# A minibinder against a Nitrosomonas DUF3293 protein

The target is a DUF3293 domain-containing protein from Nitrosomonas, and the sequence used may represent a single domain of it. Its binding site spans an arginine-rich helical surface and a neighbouring strand near the C-terminus. A 79-residue minibinder meets this site mainly with its own β-strands. All structures and binding effects described here are predicted by computation, and none is measured.

Target sequence: MTSKLPEILVAQYRLADYRVGSGTDAFIMHIDRYSAPMNKLMTAKQVSNAAIITAYNPLGRRQSAQNNREAHVTLQGALDRRAVCLIESTNLDPAGTWPDETGFCVLGVRFETVCALGLRFRQNAIVWIHNDAVPRLHLLR

Starting binder sequence: MSKIKLVANELENGKYQVYLIETIEFKKNGKIFSQSLLIEEKEVSEEKAQEIMKGAEKEPGNHFEMEISLEEGIKLINQ

Each mutant carries one or more replacements in the binder and is compared with the parent, meaning the best design up to that point.

## K31H + S36P + L38V

These replacements lie in the binder's third strand. K31 has no steady partner, L38 rests on target L119, and S36 hydrogen-bonds to target H138 while pairing its backbone with target L139.

The combination is expected to reduce affinity greatly, and the starting design remains the parent. No reliable bound arrangement emerges. Proline lacks an amide hydrogen and could disrupt the backbone pairing, although its effect cannot be separated from the other two.

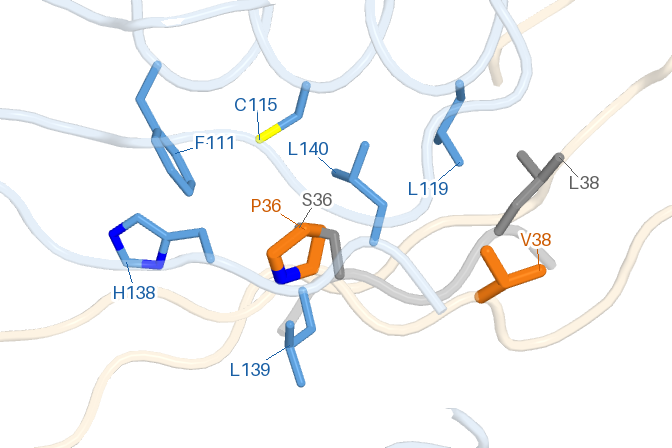
S36P and L38V near target L119, H138 and L139, with old side chains in gray, new ones in orange and target residues in blue. The close-ups each come from a single predicted structure, whose polar contacts are dashed; the description keeps to bonds found in a majority of the models.

## T23I

Binder T23, in the second strand, lies against target F111. Isoleucine here is expected to enhance affinity, and this mutant becomes the parent.

I23 keeps the same partner, while binder Y19 takes over from I21 in contacting target L119. Isoleucine preserves the β-branching that suits a strand and replaces a hydroxyl with hydrocarbon, probably a better match for an aromatic ring.

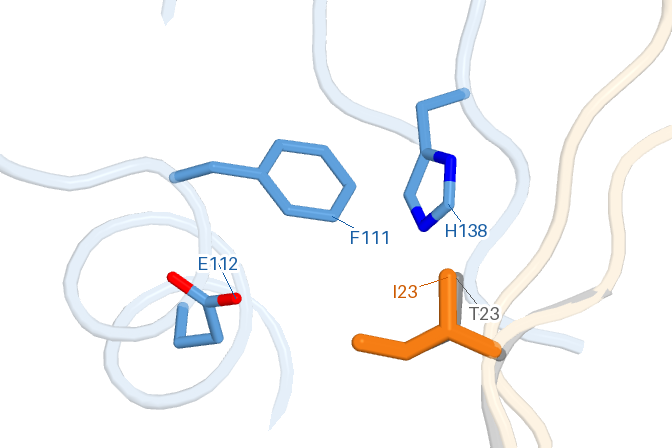
T23I beside target F111, E112 and H138.

## N9D

In the first strand, binder N9 only grazes target R82, T113, A116 and L117. Aspartate is expected to leave affinity about the same, so it is not kept.

D9 does form a salt bridge with target R82. The cost of stripping water from a carboxylate beside nonpolar residues may cancel that gain.

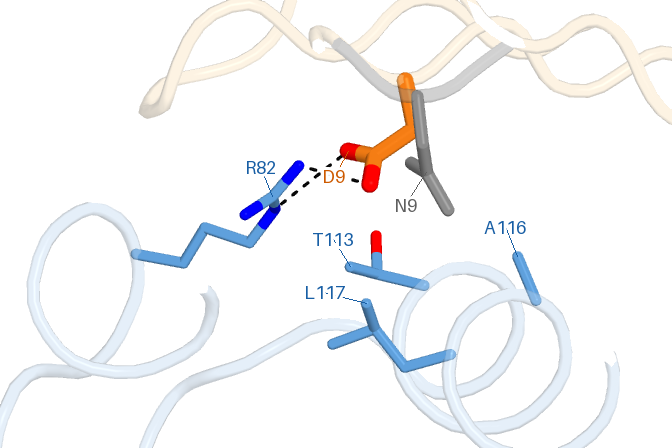
N9D with target R82, T113, A116 and L117.

## E12I + F26Y + E65I

Binder E12, in a loop, forms salt bridges with target R81 and R120, and F26 in the second strand brushes target T2. E65, in the fourth strand, pairs with target R110 but also lies close to the like-charged target E112.

A large reduction in affinity is expected, and the parent stands. The binder shifts on the target: I12 finds no steady partner, Y26 remains peripheral, and I65 touches target R110 and E112 without any charge pairing. Losing the salt bridges is a plausible cause, but no single replacement can be blamed.

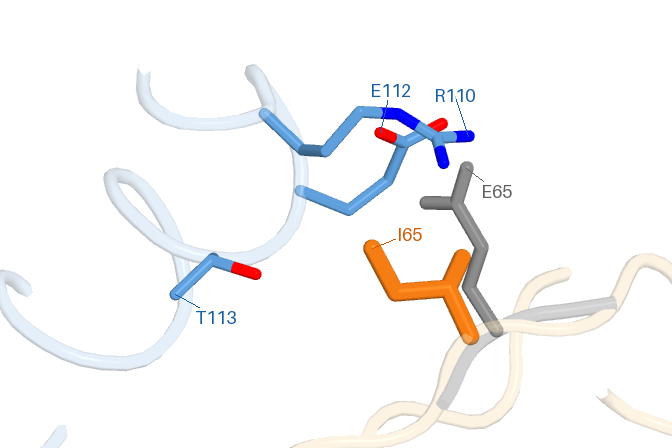
E65I near target R110, E112 and T113.

## E10Y

Binder E10, in the first strand, hydrogen-bonds through its backbone to target R81 and R82. Tyrosine is expected to reduce affinity sharply and is discarded.

The mutant has no dependable binding pose. Backbone bonds alone do not explain this, since tyrosine could make them too. An acidic side chain may simply suit the nearby arginines better than a bulky neutral ring.

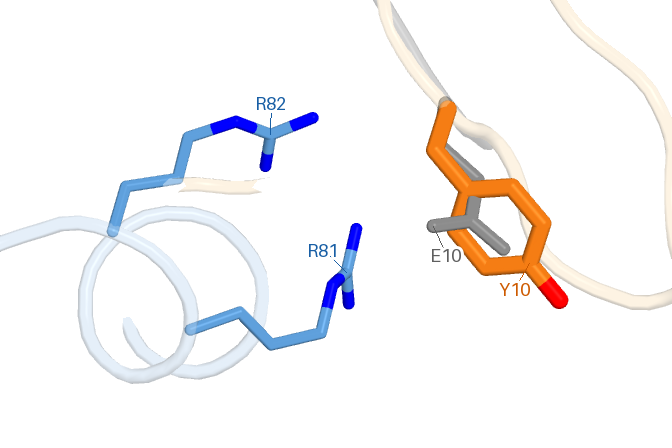
E10Y laid onto the parent's pose, beside target R81 and R82.

## Q35R

Binder Q35, in the third strand, hydrogen-bonds to target T2 and lies against target T2, S3 and L139. With arginine, affinity is expected to fall, so glutamine stays.

R35 retains the packing and bonds to the backbone of target M1 and T2, which leaves no obvious explanation in the contacts. Its positive charge may be unwelcome near target R141.

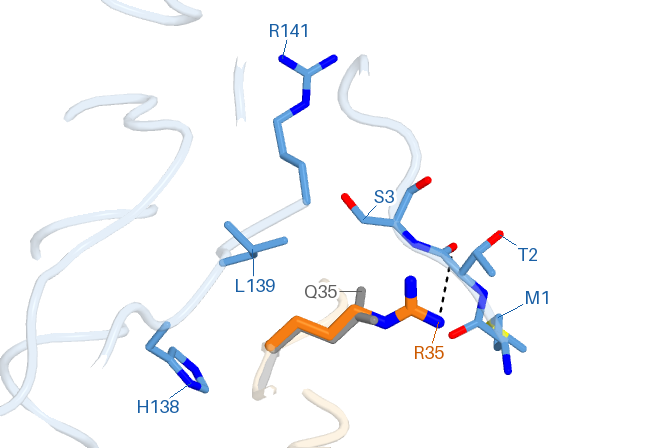
Q35R among target M1, T2, S3, L139 and R141.

## F26H + S34F + Q35S

Binder F26 is barely in reach of target T2, which Q35 contacts directly. S34, in the third strand, hydrogen-bonds to target H138 and pairs its backbone with target L139.

Together the replacements are expected to reduce affinity severely, and none is retained. The complex cannot be modelled with confidence. Phenylalanine might crowd the junction between the strands, though this mutant does not isolate that effect.

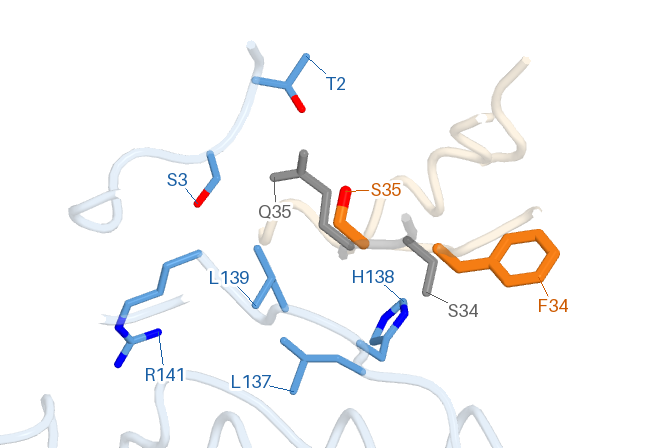
S34F and Q35S laid onto the parent's pose, near target T2, H138 and L139.

## S36Q

Binder S36 sits against target H138, hydrogen-bonds to it, and shares backbone bonds with target L139. Glutamine alone is expected to cause a large loss of affinity, leaving the parent unchanged.

As with the proline-containing mutant, no convincing pose is found. Glutamine can also form hydrogen bonds, so polarity appears insufficient. The position probably needs a short side chain that reaches the histidine while letting the backbones stay close.

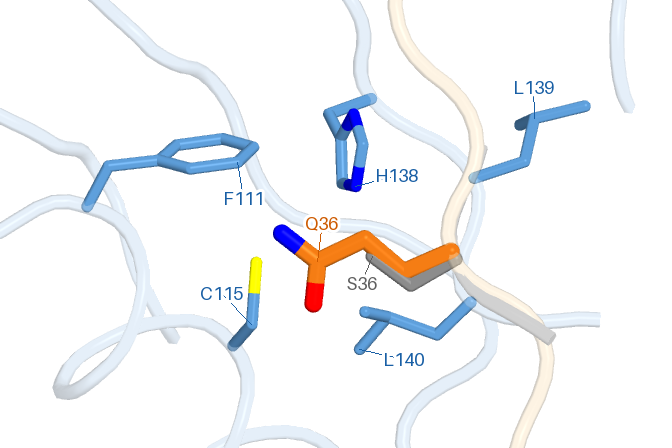
S36Q laid onto the parent's pose, near target F111, C115, H138 and L139.

## K5A

Binder K5, in the first strand, lies along target E112 and forms a salt bridge with it. Shortening it to alanine is expected to reduce affinity markedly, and lysine is retained.

A5 hardly reaches the glutamate. Binder K3 picks up a salt bridge to it, apparently without compensating, and binder E12 loses its bridge to target R81. K5 likely supplies both packing and a well-placed charge.

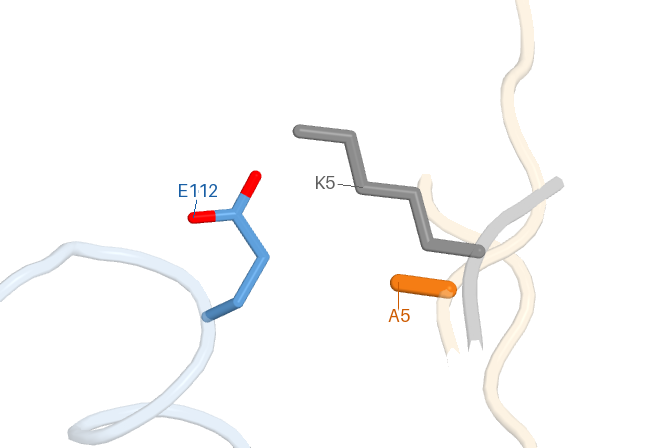
K5A opposite target E112.

## S34W

This replacement alters only binder S34, the hydrogen-bond partner of target H138 and backbone partner of target L139. Affinity is expected to drop steeply, so the mutant is set aside.

W34 keeps the backbone pairing and packs against target R136 and H138, but the side-chain hydrogen bond disappears. So do the salt bridges from binder E12 to target R81 and from binder E59 to target R110. The added surface seems a poor exchange for a precisely placed hydroxyl.

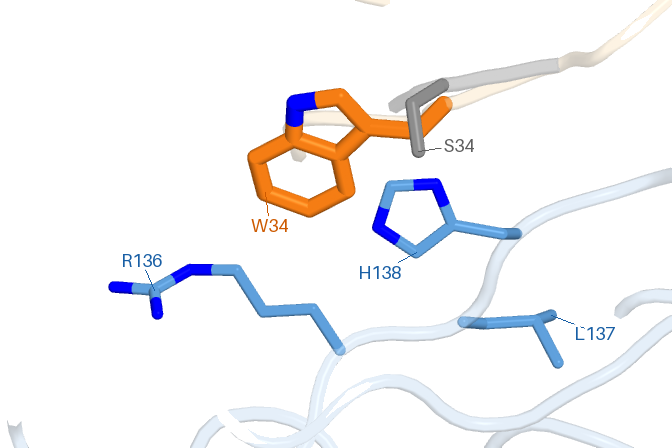
S34W beside target R136, L137 and H138.

## N9L

Binder N9 still makes only glancing contact with target R82, T113, A116 and L117. Leucine is expected to enhance affinity greatly, and it joins I23 in the new parent.

L9 settles against target A116, L117 and R120, although the backbone bond from binder G61 to target R82 is lost. Leucine probably buries a nonpolar patch that asparagine leaves underused. Since aspartate made little difference, this position appears to reward hydrophobic fit more than charge pairing.

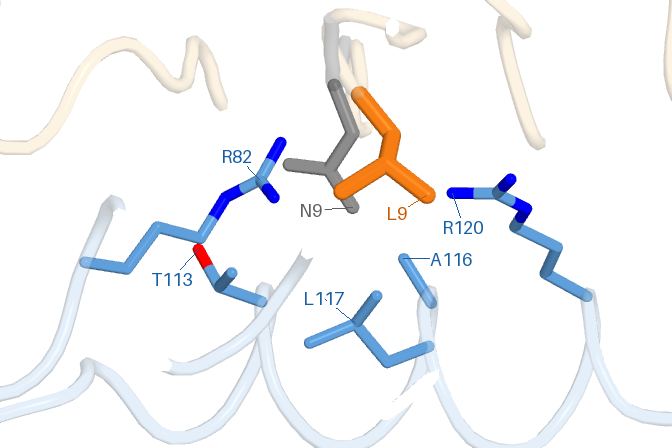
N9L with target A116, L117 and R120.

## L11E

Binder L11, in the first strand, rests on target R120. Glutamate is expected to reduce affinity and is not carried forward.

E11 scarcely touches target R81 or R120, and neighbouring binder E12 loses its salt bridge to the latter. Arginine has a hydrocarbon stem as well as a charged tip. Leucine likely uses the stem, whereas an extra acid may disturb the pairing at the tip.

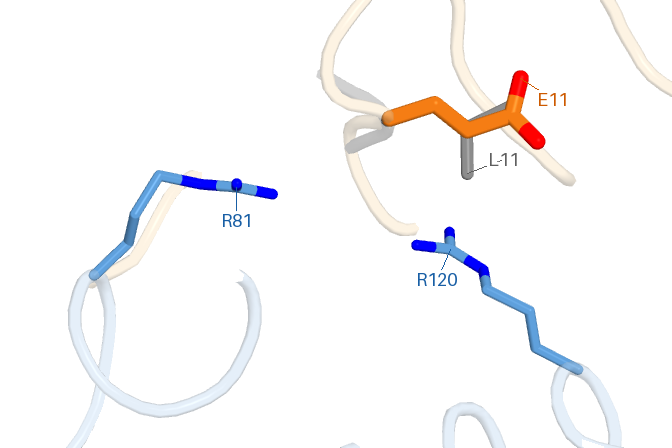
L11E near target R81 and R120.

## L11F + S34V + E65L

In the parent, binder L11 contacts target R120, S34 bonds to target H138 and L139, and E65 pairs with target R110. This set is expected to reduce affinity substantially, and the parent is kept.

F11 still meets target R120, but binder L9 and E12 lose their hold on it. V34 preserves the backbone pairing and touches target F111 and H138 without the side-chain hydrogen bond, while L65 gives up the salt bridge. The result agrees with a preference for serine at binder position 34, though all three replacements may contribute.

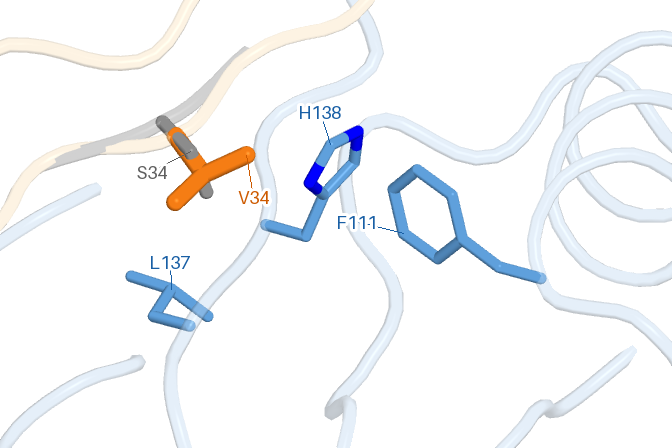
S34V beside target F111, L137 and H138.

## L37M

Binder L37, in the third strand, lies just within reach of target T2 and R141. No appreciable change in affinity is expected from methionine, so leucine remains.

M37 packs against target R141, while binder F26 and F33 lose contact with target M1. Trading contacts among the target's chain ends, which are often mobile, may be worth little.

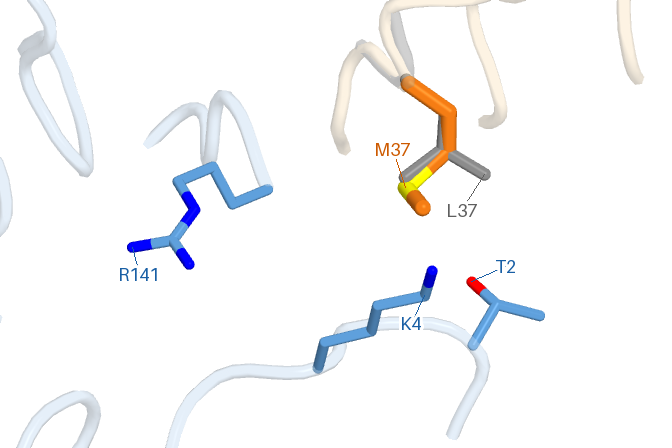
L37M near target T2, K4 and R141.

## E65W

Binder E65 has mixed surroundings, with a salt bridge to target R110 and a close approach to acidic target E112. Tryptophan is expected to give much the same affinity and is not adopted.

W65 lies against target R110. That packing, along with relief of repulsion, may offset the lost bridge. This tolerance suggests that removing the acid at binder position 65 does not by itself explain the earlier triple mutants.

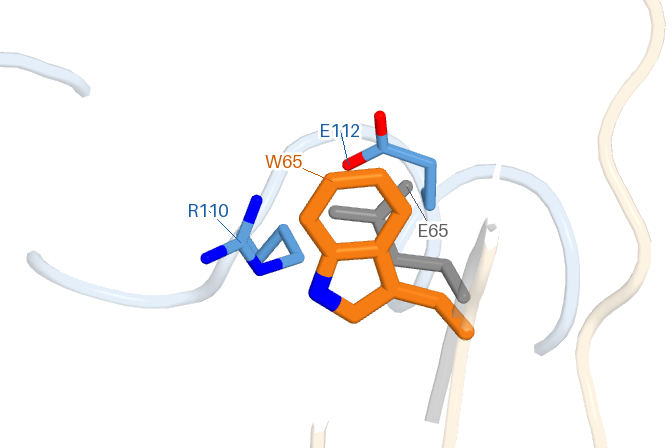
E65W with target R110 and E112.

## Q35A

Binder Q35 now hydrogen-bonds to target T2 and the backbone of target S3, and also touches target L139. Alanine is expected to leave affinity essentially unchanged, and the parent carries on.

A35 keeps only the contact with target L139, while binder E22 and L37 engage target M1. Glutamine's hydrogen bonds therefore seem dispensable or replaceable. The earlier arginine penalty more likely reflects added charge or bulk than the absence of glutamine.

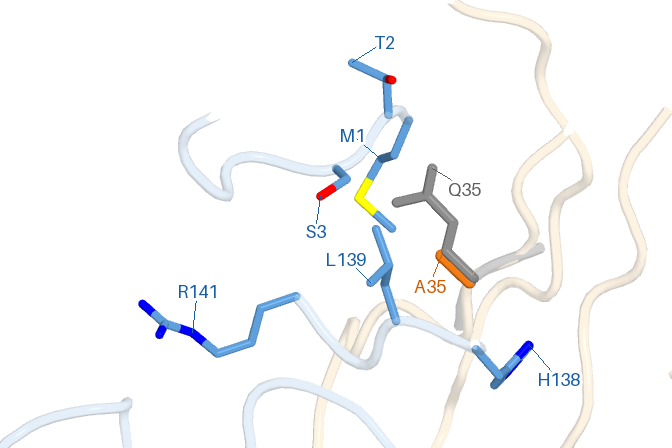
Q35A among target T2, S3, H138 and L139.

## F26E + F33Y + H63D

Binder F26 touches target M1, and F33 in the third strand touches target M1 and R14. H63, in a loop, packs against and hydrogen-bonds to target R110 and T113.

The combination is expected to enhance affinity, and all three replacements are kept. E26 and Y33 make only faint contact with target T2 and R14, respectively. D63 forms a salt bridge with target R82, and binder Y19 gains a hydrogen bond to the backbone of target R120. Added negative charge plausibly suits this basic surface, but the credit cannot be assigned to one replacement.

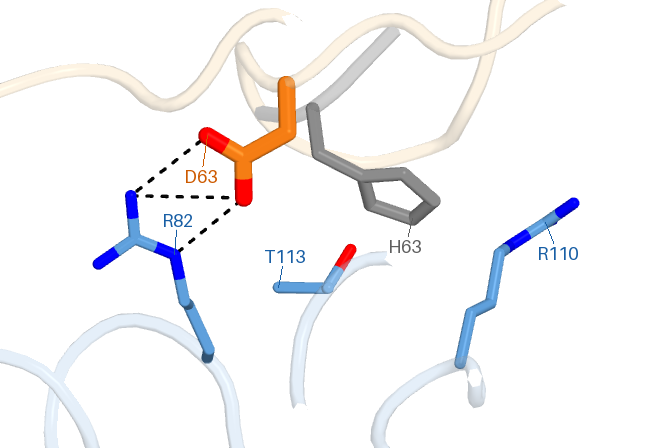
H63D near target R82, R110 and T113.

## The resulting design

The best design overall carries N9L + T23I + F26E + F33Y + H63D. It has a confidently modelled interface and is expected to bind much more tightly than the starting design.

Final binder sequence: MSKIKLVALELENGKYQVYLIEIIEEKKNGKIYSQSLLIEEKEVSEEKAQEIMKGAEKEPGNDFEMEISLEEGIKLINQ

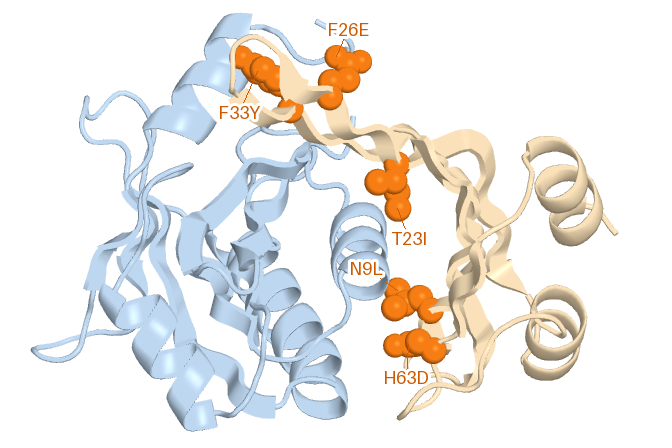
The whole final complex, with the target in pale blue, the binder in pale orange and the side chains that differ from the start as orange spheres.

## What the target wants from a binder

The predictions favor a binder strand paired with the backbone of target L139, with serines at binder positions 34 and 36 hydrogen-bonding to target H138. On the helical surface they favor aliphatic side chains: binder L9 against target A116, L117 and R120, L11 along target R120, and I23 against target F111. Binder Y19 and L38 add packing on target L119, though neither is tested alone.

Complementary charges surround this packing. The clearest case is binder K5 opposite target E112. The predictions also support an acid at binder position 10 near target R81 and, less directly, E12 facing target R81 and R120 and D63 facing target R82.

Binder positions 35, 37 and 65 accept alanine, methionine and tryptophan, respectively, with little predicted effect. The predictions argue against enlarging either serine, shortening K5, or placing tyrosine at binder position 10, glutamate at 11 or arginine at 35. An acid near a target arginine is not automatically favored, particularly where a nonpolar side chain could pack instead.